# Designing a nanobody against an Mth938-like protein

Target, an Mth938-like domain-containing protein from Methylophaga (possibly a single domain): MKLSEEAVFEFNQIHSYDEQSVTVRQKNTQILKSYDLGFVLTPNQIIENIDVTNIQNLSADTLSALKALAPEVIIFATEAGLSFPLINMAKYFNEQGIGTEFMTLSSACHTYNLLLAEERSVVLLISP

Starting nanobody: QVQLVESGGGLVQAGGSLRLSCAASGSIFIIFHMGWYRQAPGKQRELVATIWGDGSTNYADSVKGRFTISRDNAKNTVYLQMNSLKPEDTAVYYCRHRARLGSEFGIYWGQGTQVTVSS

Residues are numbered sequentially along each chain, without an antibody scheme. All structures and outcomes here are predictions, untested by experiment.

The site consisted mostly of target loops. The binder's F32 (CDR1) lay against target P71, E72 and S121, and its W52 (CDR2) against F11, P43 and S121. Nearby CDR2 residues hydrogen-bonded to target K27, N44 and Q45, while CDR3 arginines paired with the acidic E72 and E119.

## 1. Position 56

S to A at position 56, in CDR2, was predicted to weaken binding. The serine had rested against target N44, and the mutant had no reliable pose. The hydroxyl may have suited this polar neighbor. The starting design remained the running best.

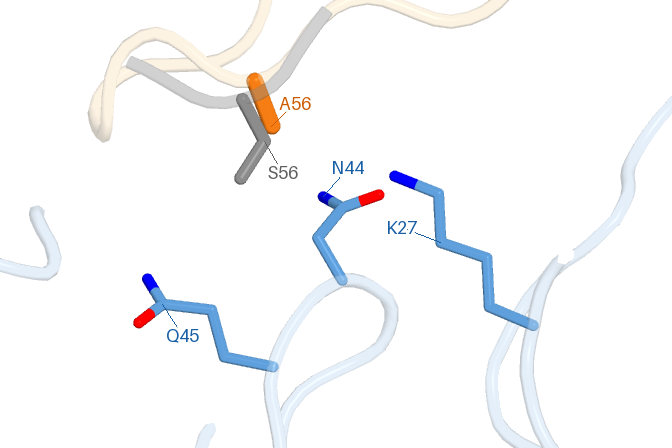
S to A at position 56 near target K27, N44 and Q45, with the old side chain gray, the new one orange and target residues blue. Each close-up shows one of several predicted models, with close polar atoms joined by dashes; some don't hold up in repeat predictions, and the text doesn't count them.

## 2. Position 105

F to V at position 105, in CDR3, raised predicted affinity. The ring had leaned on target E72, which valine only grazed. Elsewhere, binder F29 reached target Q96, and the backbone of binder T57 hydrogen-bonded to K27. Removing bulk beside a charged residue perhaps let the binder settle more closely. This mutant became the running best.

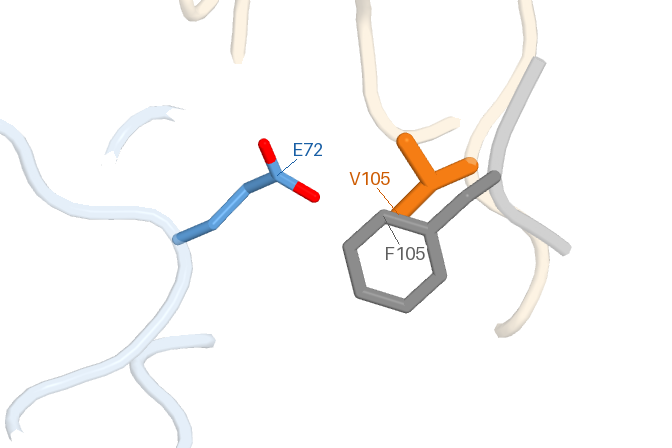
F to V at position 105 beside target E72.

## 3. Positions 33 and 105

H to P at position 33 with V to P at position 105 was strongly disfavored by the calculation and discarded. H33, in CDR1, had hydrogen-bonded to the backbone of target E119, while V105 had skimmed E72. No dependable pose emerged. Proline restricts the backbone and lacks an amide hydrogen, so either mutation could have distorted its loop.

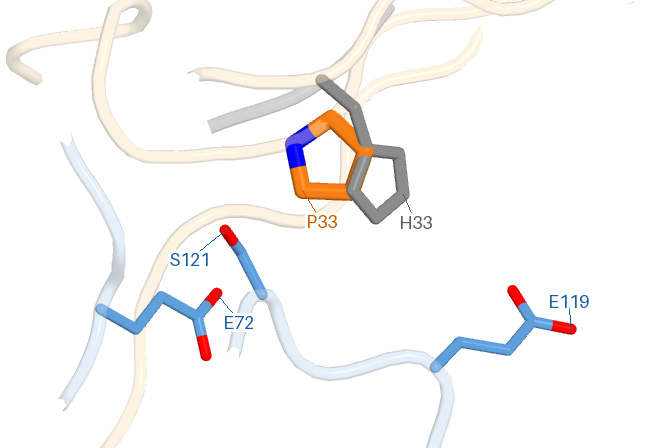
H to P at position 33 near target E72, E119 and S121.

## 4. Positions 33 and 58

With H to N at position 33 and N to Q at position 58, predicted affinity was lower, and neither mutation was kept. N33 lost the hydrogen bond to target E119. In CDR2, N58 had touched target F9 and hydrogen-bonded to K27 and N44, whereas the longer glutamine met F11 and bonded to the E10 backbone. Binder T57 also lost its bond to K27, and R96 its salt bridge to E119. The new contacts apparently did not compensate.

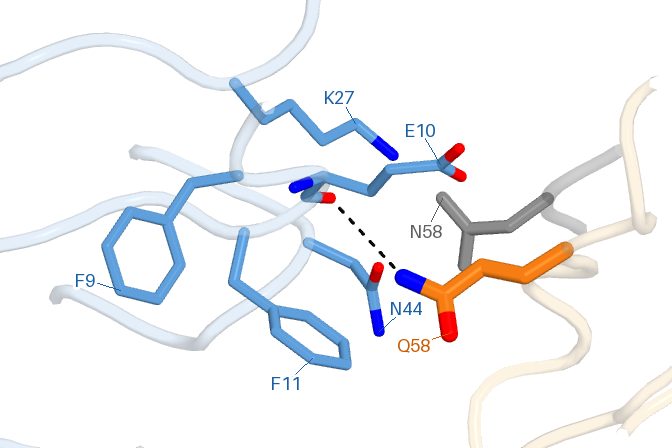
N to Q at position 58 among target F9, E10, F11, K27 and N44.

## 5. Position 54

D to Y at position 54, in CDR2, was predicted to bind much worse and was dropped. Aspartate had hydrogen-bonded to target Q45 and nestled against L69. The mutant could not be placed with confidence, suggesting that a large ring could not replace a short hydrogen-bond acceptor.

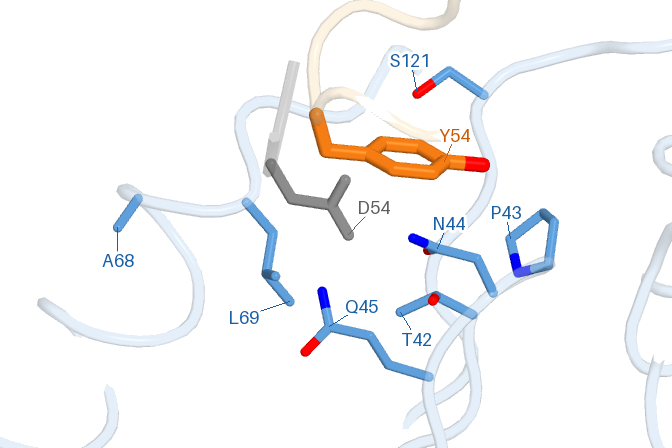
D to Y at position 54 near target N44, Q45, A68 and L69.

## 6. Positions 29 and 53

F to S at position 29 with G to A at position 53 was favored by the calculation and became the running best. In CDR1, serine gave up the ring's contacts with target Q96 and G97. In CDR2, glycine had brushed target A68, L69 and A70, while alanine brushed only A70. The pose shifted, and binder I30 left G97. These losses do not explain the gain, and neither mutation was tested alone.

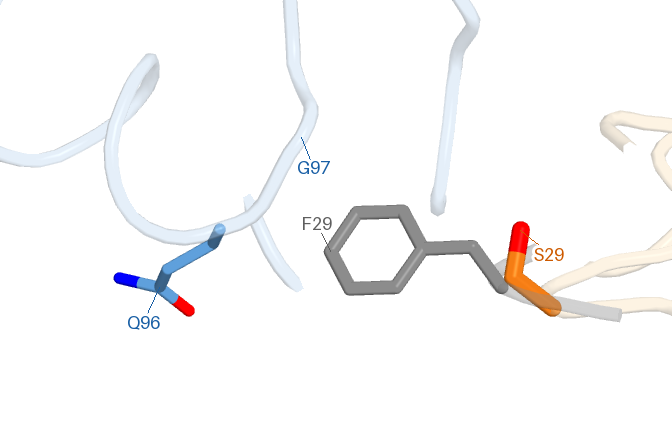
F to S at position 29 near target Q96 and G97.

## 7. Positions 32 and 56

For F to L at position 32 with S to T at position 56, the predicted effect was strongly negative, and the pair was rejected. F32 had covered target P71, E72 and S121, and S56 had adjoined N44. The mutant's pose was uncertain. Aromatic rings stack well on proline, which leucine may have failed to reproduce, but threonine's added methyl could also have interfered.

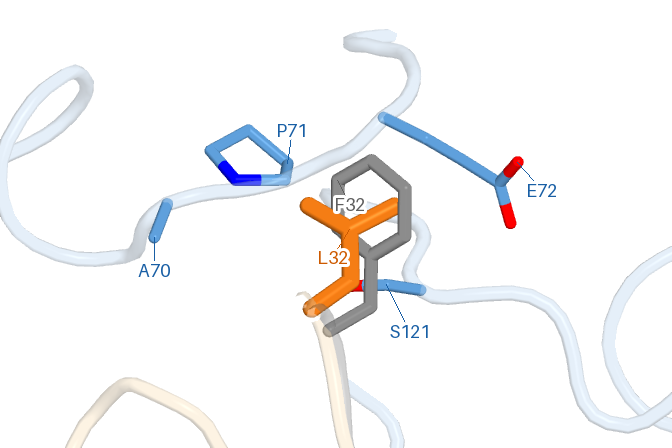
F to L at position 32 near target A70, P71, E72 and S121.

## 8. Position 98

R to V at position 98, in CDR3, sharply lowered predicted affinity and was not kept. Arginine had formed a salt bridge with target E72 and lain along R120, despite their like charges. Valine offered neither charge nor reach, and no convincing pose was found. The salt bridge probably outweighed the repulsion.

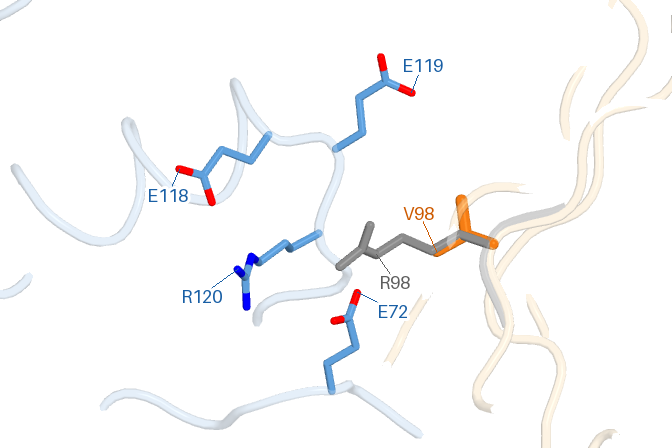
R to V at position 98, laid onto the earlier design's pose, near target E72, E118, E119 and R120.

## 9. Positions 32 and 105

G in place of F at position 32, together with V to T at position 105, was predicted to weaken binding greatly, leaving the running best unchanged. The mutant had no well-defined pose. Glycine removed the ring from target P71, E72 and S121, a likelier cause than the similarly sized threonine at the marginal E72 contact, though the two were not separated.

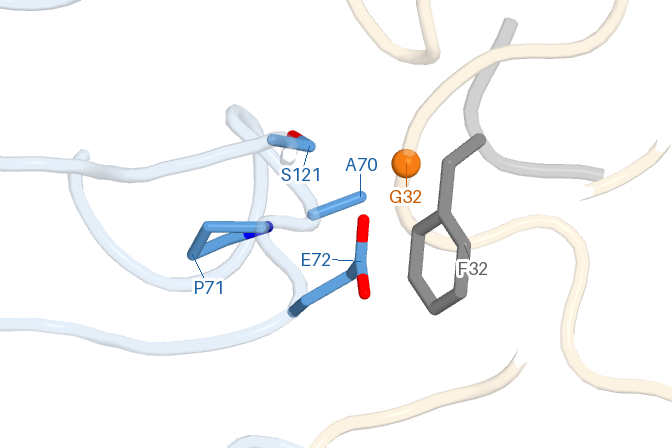
F to G at position 32 near target A70, P71, E72 and S121.

## 10. Position 96

R to V at position 96, at the base of CDR3, was heavily disfavored by the calculation and set aside. Arginine had made a salt bridge to target E119, whereas valine made no consistent target contact. That ion pair appeared to be a major anchor.

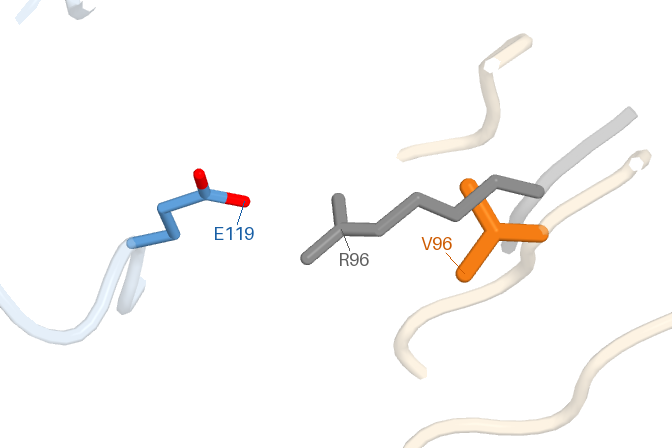
R to V at position 96 near target E119.

## 11. Positions 33 and 101

H to I at position 33 with L to V at position 101 was predicted to bind better and became the running best. Isoleucine only grazed target E119, losing histidine's hydrogen bond, and binder F32 left S121. Position 101, in CDR3, had no persistent target contact either way. The contacts did not account for the improvement, but the histidine's bond was evidently dispensable.

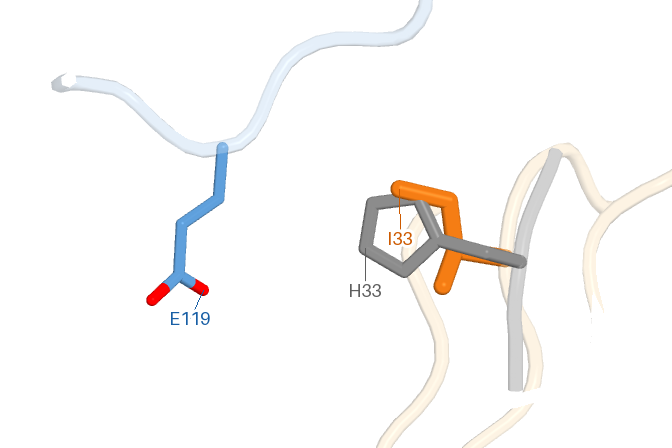
H to I at position 33 beside target E119.

## 12. Positions 32 and 98

After F to Y at position 32 and R to D at position 98, predicted affinity was far lower, so both were dropped. Tyrosine stayed on target P71 and E72 and added a hydrogen bond to the G97 backbone. Aspartate lost the E72 salt bridge and scarcely met E119 and R120. In a shifted pose, binder I33, Y37 and V105 gained contacts with S121, E119 and E72 respectively, while N58 lost its bond to K27. Given mutant 8, losing the arginine was the likelier cause.

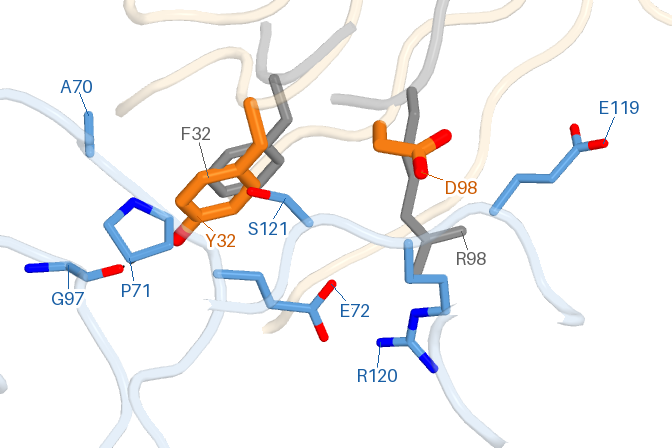
F to Y at position 32 and R to D at position 98 near target P71, E72, G97, E119 and R120.

## 13. Position 107

I to D at position 107, in CDR3, had a positive predicted effect and gave a new running best. Neither residue consistently touched the target. However, binder I33 now lay against target R120 and S121, and framework Y37 hydrogen-bonded to E119. R98 packed less against E72 but kept its salt bridge. The benefit was presumably indirect, perhaps through the shape of CDR3.

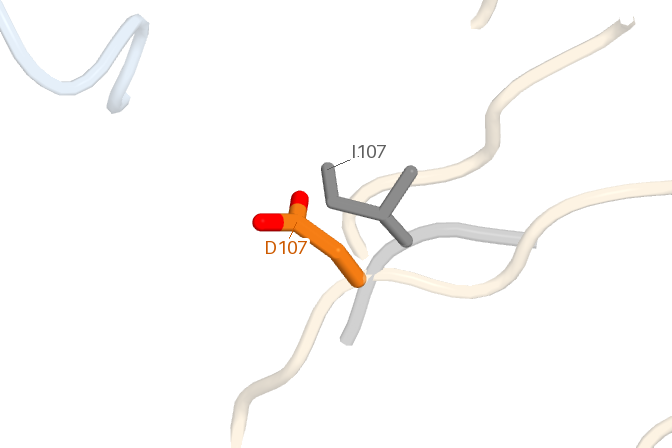
I to D at position 107, with no target residue close enough to draw.

## 14. Positions 58 and 105

N to K at position 58 with V to H at position 105 was predicted to bind far worse and was rejected. N58 had sat against target E10 and F11 while hydrogen-bonding to N44, and V105 had by now settled on E72. No trustworthy pose remained. Lysine might have been too long or repelled by target K27, and histidine restored a ring where valine had been preferred to phenylalanine.

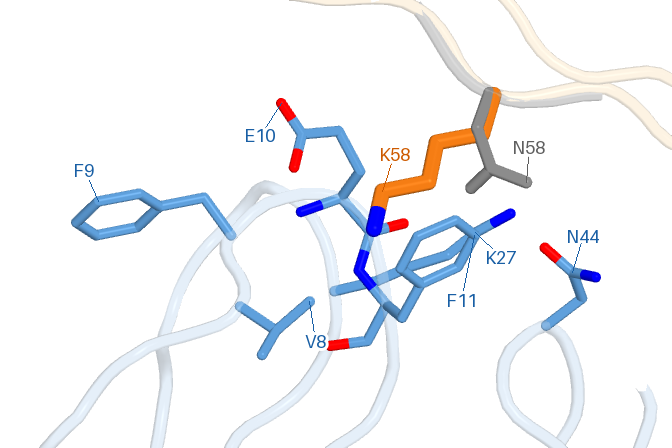
N to K at position 58, laid onto the earlier design's pose, near target E10, F11, K27 and N44.

## 15. Position 58

N to E at position 58 had a large negative predicted effect and was discarded. Glutamate lost the contacts with target F11 and N44 and pressed its charge against the acidic E10. The backbone bond from binder T57 to K27 also disappeared. Repulsion probably contributed, and length may have too, since every mutant with a longer residue here fared worse.

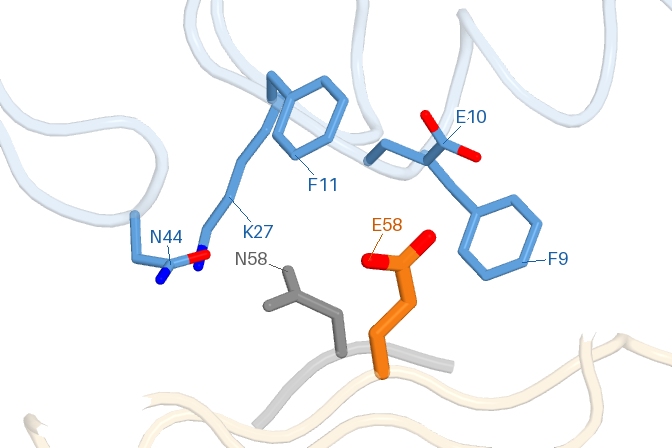
N to E at position 58 among target F9, E10, F11, K27 and N44.

## 16. Positions 33 and 54

I to Y at position 33 with D to L at position 54 greatly reduced predicted affinity and was not retained. I33 had fitted against target R120 and S121, and D54 against Q45 and L69. The mutant's placement was unreliable. Tyrosine may have crowded its site, while leucine could not hydrogen-bond to Q45, echoing the loss in mutant 5.

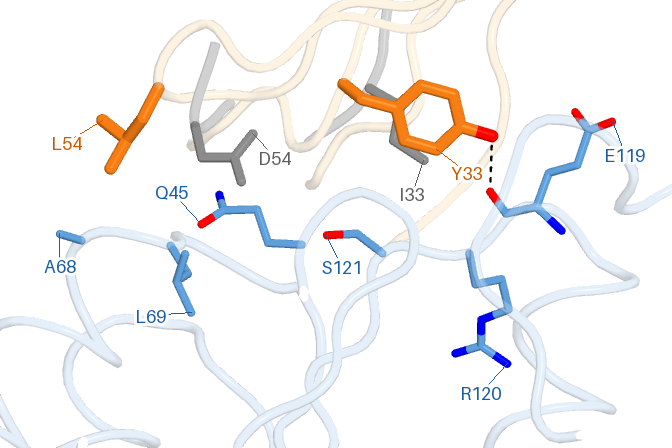
I to Y at position 33 and D to L at position 54 near target Q45, A68, L69, E119, R120 and S121.

## What this target wants

The best design overall was mutant 13: QVQLVESGGGLVQAGGSLRLSCAASGSISIIFIMGWYRQAPGKQRELVATIWADGSTNYADSVKGRFTISRDNAKNTVYLQMNSLKPEDTAVYYCRHRARVGSEVGDYWGQGTQVTVSS

It carried S29, I33, A53, V101, V105 and D107, had a confidently modelled interface, and was predicted to bind far better than the starting nanobody.

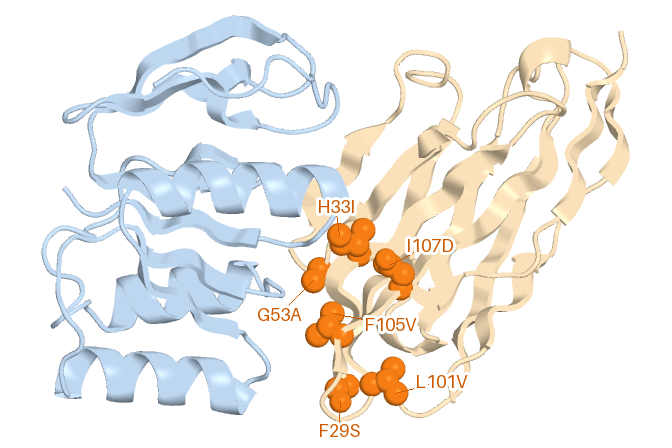
The final complex, with the target pale blue, the binder pale orange and side chains differing from the start as orange spheres.

The predictions favored long, positive side chains at binder positions 96 and 98, facing target E119 and E72. In CDR2 they favored short polar residues: D54 at target Q45, and S56 and N58 at N44. An aromatic ring at position 32 appeared to suit target P71, although it was never changed alone. Binder W52, on target F11, P43 and S121, and R100, on G97, also contributed contacts but were never varied.

Around these anchors, the calculation favored designs with modest aliphatic residues at positions 33 and 105, and aspartate at 107, away from the target. It argued against removing R96 or R98, placing hydrophobic bulk at 54, lengthening position 58 (notably with an acid beside target E10), and introducing prolines at 33 and 105 together.